Target, the DUF2442 domain-containing protein of Victivallis vadensis: MKRPDWIVRKVEALEDYRLRLFFENGDCRIFDMKPYLDEFPWRPLRNRALFALAHVEGDSVGWTEDIDMAPELLFEASSPEPCEAVL

Starting nanobody: QVQLQESGGGLVQAGGSLRLSCAASGTTFSRDVAGWYRQAPGKERELVASINSRGHTNYADSVKGRFTISRDNAKNTVYLQMNSLKPEDTAVYYCAVIELSLSGDAYFAEYWGQGTQVTVSS

Backbone model:
Amino acid sequence: MKRPDWIVRKVEALEDYRLRLFFENGDCRIFDMKPYLDEFPWRPLRNRALFALAHVEGDSVGWTEDIDMAPELLFEASSPEPCEAVL
Amino acid sequence: QVQLQESGGGLVQAGGSLRLSCAASGTTFSRDVAGWYRQAPGKERELVASINSRGHTNYADSVKGRFTISRDNAKNTVYLQMNSLKPEDTAVYYCAVIELSLSGDAYFAEYWGQGTQVTVSS
């Protein structure tokens, strides 16, 4: 059975409320959190110390035990980027 | 009322170590997010490290591999172990606790300690 494209394997919190996402299928994507910072339950992520705690939880991203995001949303609303480091 | 008390700052030679403590009262600490910030003279306050209620951590790039944040929920205390200290680590270090509420529209409250001076001499 084919695995879904939206399985998250690594996440990095970036400046300006962005996430760099590394998916199991090899995709690297940038997700902009700002449109969600006025929505339940993500409003507390406006706090930078809290946002910076982004980590892989199961197949997706979590910040606290009570705040996470569906991996389908992360995949669908993100933009592709090259996986290479930029100097 | 939520109150935070930092301790453990001081003067240390480069290459040395210090352990900062931040004792919290007036909150159910075990579910809070905690962090350490620092501010050197003439600079903006920067996030050094944070830790959530489940023990996930984050570190500023400048301190990764040298500093370790930890928490002891039975003592309502968060710690910062600082190893291999450098003169550029000289700053006032502030503890912060972030109390979350998901009732209603979800919000947070942020509480700050008074700060403790860390001075690293070369």

The target site spans a helical stretch including Pro44, Ala49, Leu50, Ala52 and Leu53, strand residues His55 and Glu57, and loop residues including Phe40, Pro41, Asn47 and Thr64 to Ile67. The nanobody meets it mainly through its three CDR loops, and numbering runs sequentially along each chain. All structures and outcomes here are computed, and no experiment backs them. Each design is compared with the baseline, the best design so far.

## Position 102

What does Leu102Met do in CDR3? It is predicted to improve binding. Leucine touches only the target's Asp66, whereas methionine also reaches Pro41 and Ile67, probably because its unbranched chain can flex between these nonpolar groups. The binder's Ile98 also gains contact with the target's Asn47. This design becomes the baseline.

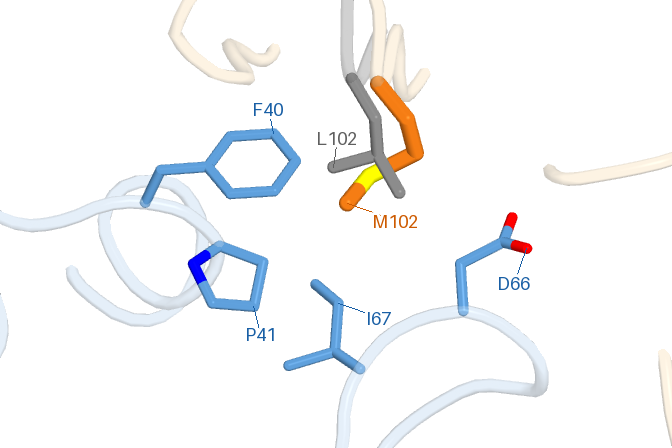
Leu102Met with target Phe40, Pro41, Asp66 and Ile67; close-ups show the old side chain in gray, the new in orange and target residues in blue. The close-ups each come from a single predicted structure, whose polar contacts are dashed; a bond that most other predictions lack is treated as absent in the text.

## Position 57

How does Thr57Asp fare in CDR2? The predicted effect is neutral. Both side chains only graze the target's Leu53, so the added charge seems to have little to act on. Threonine stays.

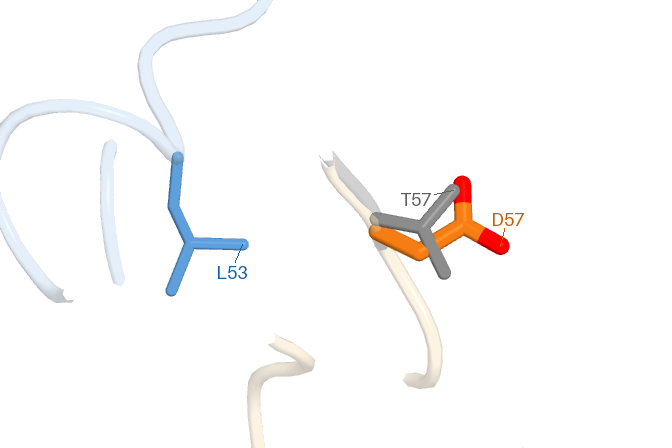
Thr57Asp beside target Leu53.

## Positions 105 and 106

What follows from Asp105Leu + Ala106Leu in CDR3? The predicted effect is strongly negative. A backbone hydrogen bond between position 105 and the target's Arg43 gives way to packing on Phe40 and Ile67, while position 106 keeps Phe40 but loses Pro44. The binder's Tyr37 gains contact with Ala49, but its Met102 loses Pro41, Asp66 and Ile67. The two leucines may rearrange the loop, though neither can be blamed individually. Both are dropped.

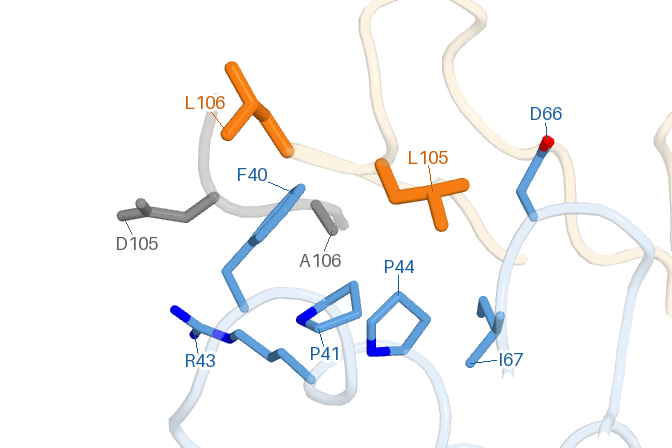
Asp105Leu + Ala106Leu with target Phe40, Pro41, Arg43, Pro44, Asp66 and Ile67.

## Position 58

What happens with Asn58Ala in CDR2? The predicted effect is positive. Asparagine rests on the target's Ala52, and alanine touches both Ala52 and Leu53. A methyl group plausibly suits this nonpolar patch better than an amide, which is costly to bury without hydrogen-bond partners. The change joins the baseline.

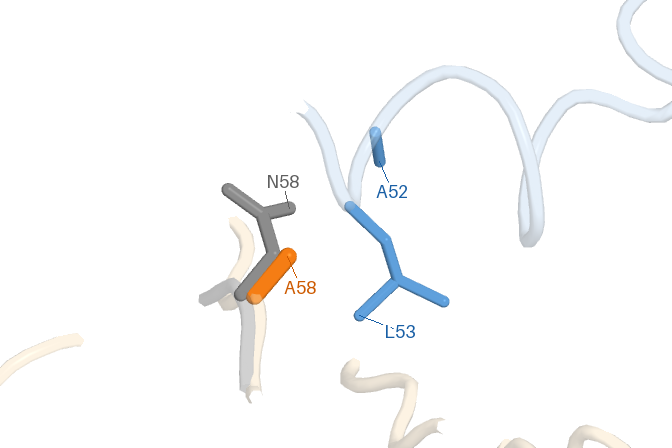
Asn58Ala against target Ala52 and Leu53.

## Position 108

Does Phe108Tyr in CDR3 make a difference? Predicted binding is essentially unchanged. Either ring lies against the target's Pro44 and Asn47, and the added hydroxyl finds no evident partner. The baseline keeps phenylalanine.

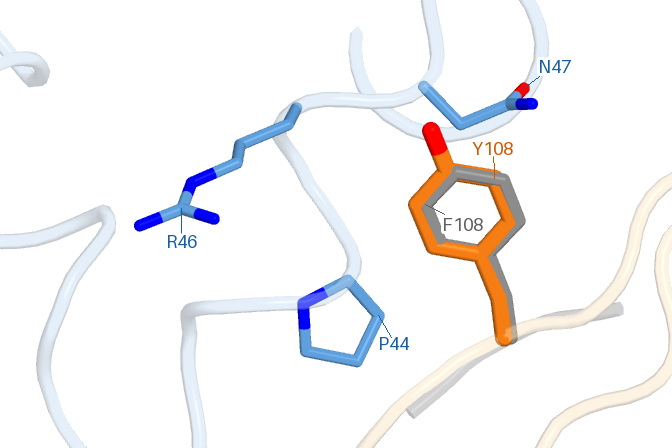
Phe108Tyr with target Pro44, Arg46 and Asn47.

## Positions 52 and 100

What comes of Asn52Gly + Leu100Val, in CDR2 and CDR3? The pair is predicted to improve binding. Glycine gives up asparagine's hydrogen bond to the backbone of the target's Trp63 and only brushes Leu53. Valine keeps leucine's contact with Pro44 but trades Thr64 and Ile67 for Leu50. The binder's Arg31 also loses its salt bridges to Glu65 and Asp66.

Those losses make the gain hard to explain from contacts. Smaller residues may let the nonpolar surfaces fit together better, but neither change can take the credit alone. Both enter the baseline.

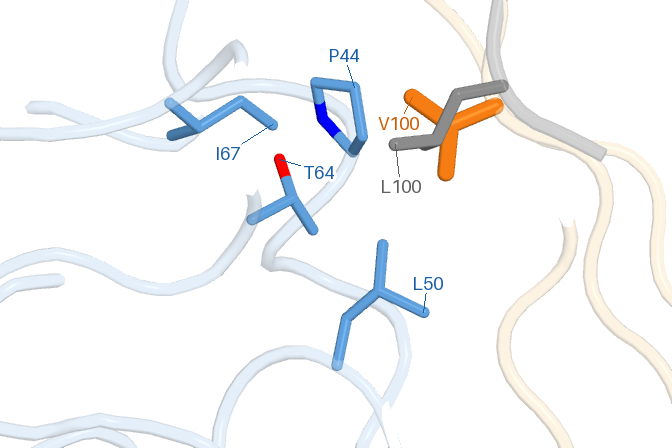
Leu100Val with target Pro44, Leu50, Thr64 and Ile67.

## Position 52

How does the interface respond to Gly52Ile? The predicted effect is negative. Where glycine hardly meets the target, isoleucine presses against Thr64, but the binder's Ile98 and Val100 both lose the target's Leu50. Bulk here may hold CDR3 away from the helix. Glycine remains.

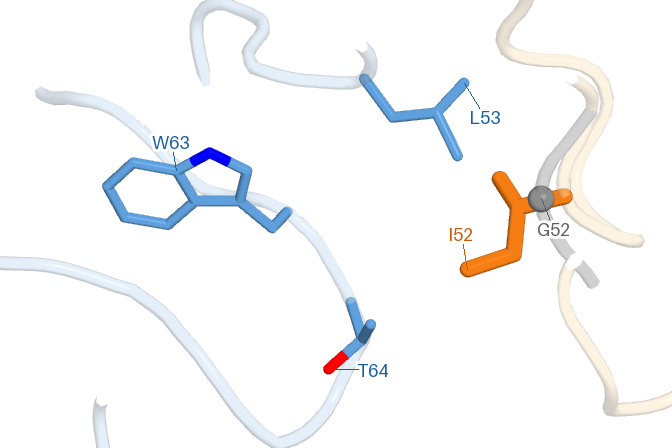
Gly52Ile near target Leu53, Trp63 and Thr64.

## Positions 98 and 105

What is the result of Ile98Val + Asp105Ser in CDR3? Together they are predicted to be neutral. Valine retains isoleucine's contacts with the target's Asn47 and Leu50. Serine loses the backbone hydrogen bond to Arg43 and only skims Phe40 and Arg43, suggesting that this bond is dispensable. Neither change is kept.

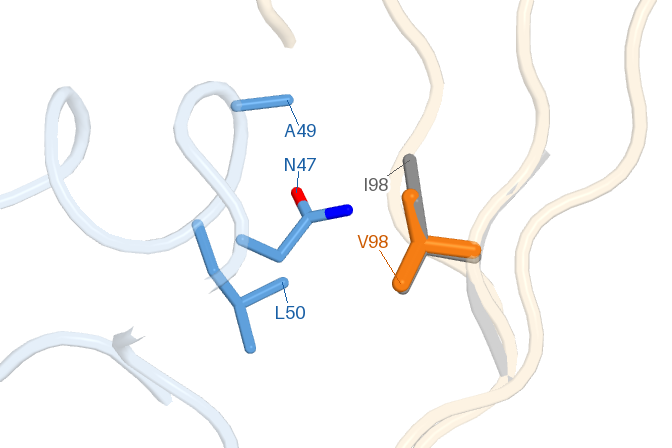
Ile98Val, from the paired change, with target Asn47, Ala49 and Leu50.

## Position 98

And Ile98Val by itself? Predicted binding stays about level. Both branched side chains sit on the target's Asn47 and Leu50, so isoleucine's extra carbon appears to add little. This also argues against opposing effects cancelling in the previous pair. The baseline retains isoleucine.

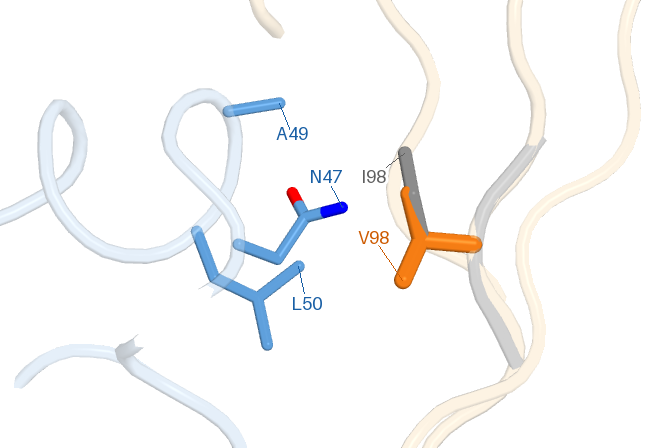
Ile98Val alone with target Asn47, Ala49 and Leu50.

## Positions 54 and 98

Where does Arg54His + Ile98Trp lead? It is predicted to impair binding severely. In CDR2, histidine keeps arginine's packing on the target's Glu65 and adds a hydrogen bond to it, but the salt bridge to Glu57 disappears. In CDR3, tryptophan keeps Asn47 and exchanges Leu50 for Ala49. The binder's Val100 also loses Leu50, and its Glu110 no longer hydrogen-bonds to Asn47. The large ring may displace its neighbors, though the lost salt bridge could matter too. Both changes are discarded.

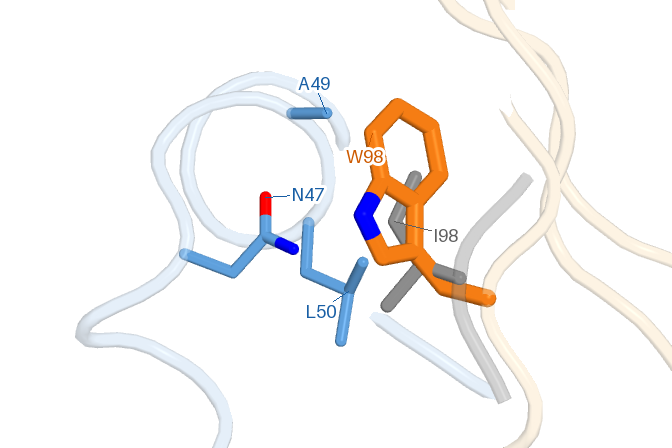
Ile98Trp with target Asn47, Ala49 and Leu50.

## Position 100

What effect does Val100Lys have in CDR3? The predicted effect is negative. Valine's contacts with the target's Pro44 and Leu50 are replaced by packing and a salt bridge with Asp66. The binder's Phe108 picks up Leu50 and Ile67, but Ile98 loses Asn47 and Met102 loses Phe40 and Pro41. The new charge pair apparently cannot repay the disturbed packing, and valine stays.

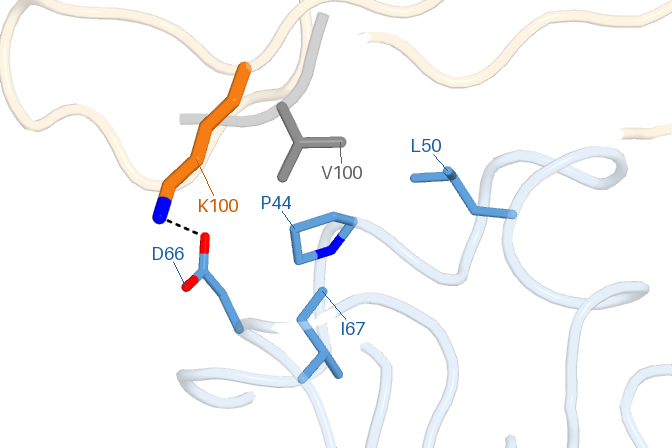
Val100Lys with target Pro44, Leu50, Asp66 and Ile67.

## Position 105

How does the charge reversal Asp105Arg play out? Its predicted effect is negligible. The backbone hydrogen bond to the target's Arg43 goes, and the new positive charge lies near that same arginine. Repulsion might be expected, and the contacts do not explain the tolerance, but it agrees with the serine design. Aspartate is retained.

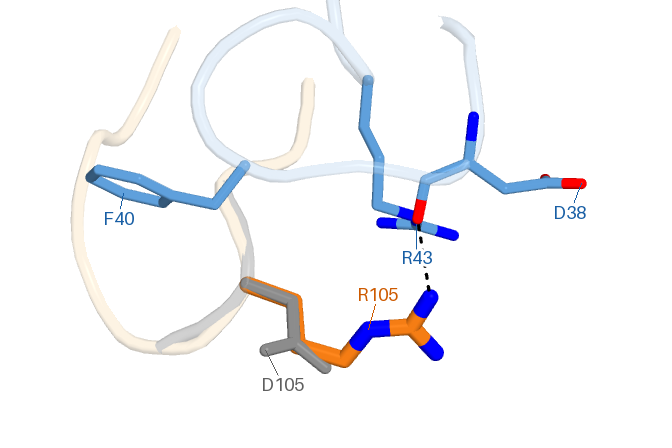
Asp105Arg near target Asp38, Phe40 and Arg43.

## Positions 33 and 50

What about Val33Ile + Ser50Met, in CDR1 and CDR2? This design is predicted to impair binding. Isoleucine preserves valine's contacts with the target's Leu50 and Leu53. Methionine still touches Ala49 but loses serine's hydrogen bond to its backbone, along with the Leu53 contact. The binder's Ile98 also loses Asn47. The missing hydroxyl is a plausible cause, although crowding from either change is possible. The baseline stands.

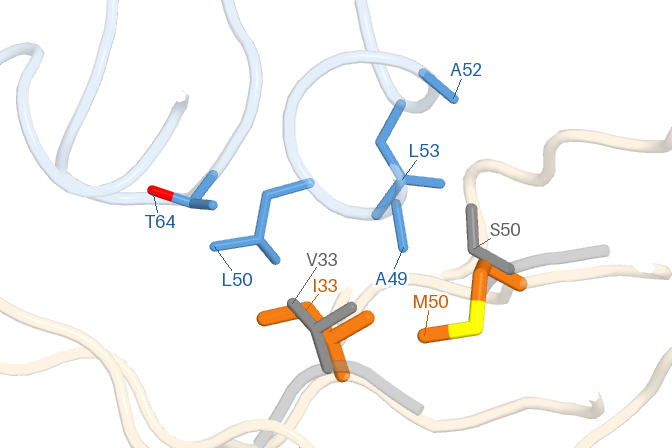
Val33Ile + Ser50Met with target Ala49, Leu50, Ala52, Leu53 and Thr64.

## Position 56

Does His56Tyr in CDR2 shift the prediction? The effect is about neutral. Tyrosine still packs against the target's His55 but lacks histidine's hydrogen bond to it, so ring contact may be enough here. Histidine is kept.

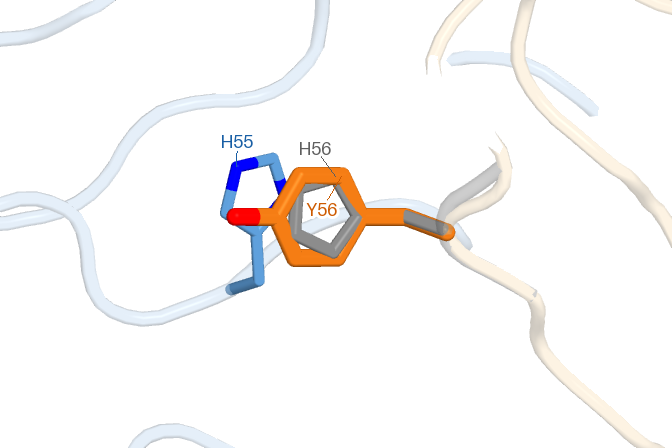
His56Tyr beside target His55.

## Position 98 again

What does Ile98Arg bring? The predicted effect is sharply negative. Isoleucine nestles against the target's Asn47 and Leu50, while the arginine design yields no reliable binding pose, so its contacts cannot be read. A long, charged side chain probably fits poorly where compact nonpolar ones are accepted. The change is set aside.

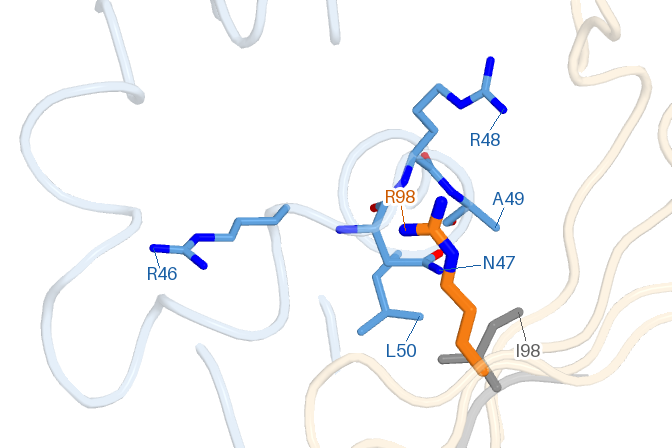
Ile98Arg laid onto the earlier design's pose, with target Arg46, Asn47, Arg48, Ala49 and Leu50.

## Position 110

How does Glu110Lys fare in CDR3? It is predicted to impair binding greatly. Glutamate hydrogen-bonds to the target's Asn47, whereas lysine makes no stable contact. Besides losing that bond, a positive charge may be unwelcome near a stretch carrying Arg46 and Arg48. Glutamate remains.

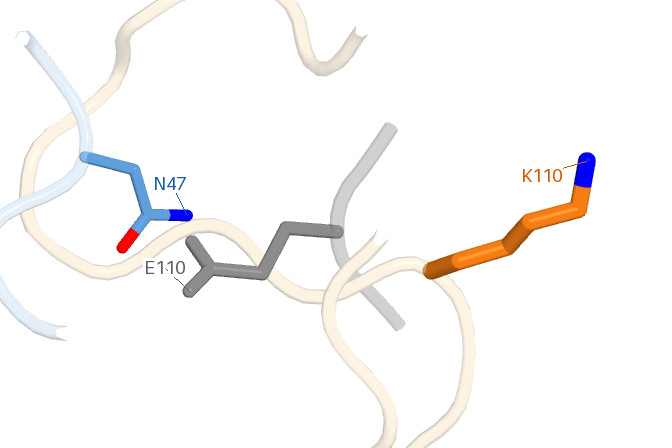
Glu110Lys with target Asn47.

## What the predictions favor

The best design carries Asn52Gly + Asn58Ala + Leu100Val + Leu102Met. It is predicted to bind far better than the starting nanobody, with a confidently modelled interface.

Its sequence: QVQLQESGGGLVQAGGSLRLSCAASGTTFSRDVAGWYRQAPGKERELVASIGSRGHTAYADSVKGRFTISRDNAKNTVYLQMNSLKPEDTAVYYCAVIEVSMSGDAYFAEYWGQGTQVTVSS

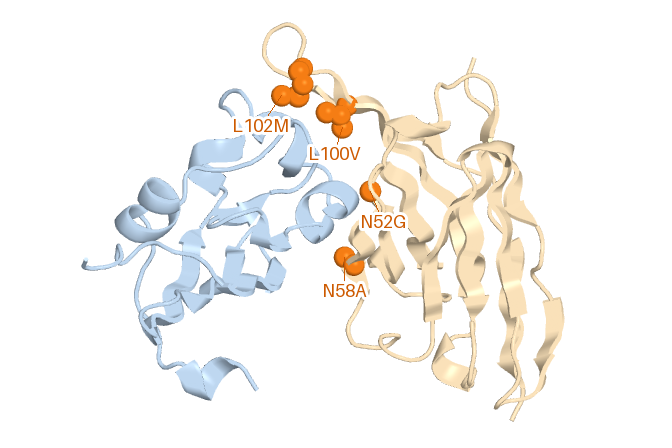
The whole final complex, with the target in pale blue, the binder in pale orange and side chains that differ from the start as orange spheres.

The predictions favor close nonpolar packing along the target's helical stretch. Compact branched residues at binder positions 33, 98 and 100 surround the target's Leu50, with isoleucine or valine serving at 98. Framework Leu47 meets Ala49, alanine suits position 58 beside Ala52, and glycine leaves room at 52. Flexible Met102 spans the target's Phe40, Pro41, Asp66 and Ile67, while small Ala106 and an aromatic ring at 108 cover Pro44.

Among polar contacts, the predictions most clearly favor the binder's Glu110, which bonds to Asn47. Ser50, bonded to the Ala49 backbone, and Arg54, paired with Glu57, also look worth keeping, though each is replaced only alongside another change. Position 56 accepts histidine or tyrosine, 57 accepts aspartate, and 105 tolerates polar residues of either charge.

The changes to avoid are positive charge at 98, 100 or 110, isoleucine at 52 and paired leucines at 105 and 106. Added bulk at 33, 50 or 98 is also suspect. In these models, a new contact tends not to pay when it disrupts the packing around it.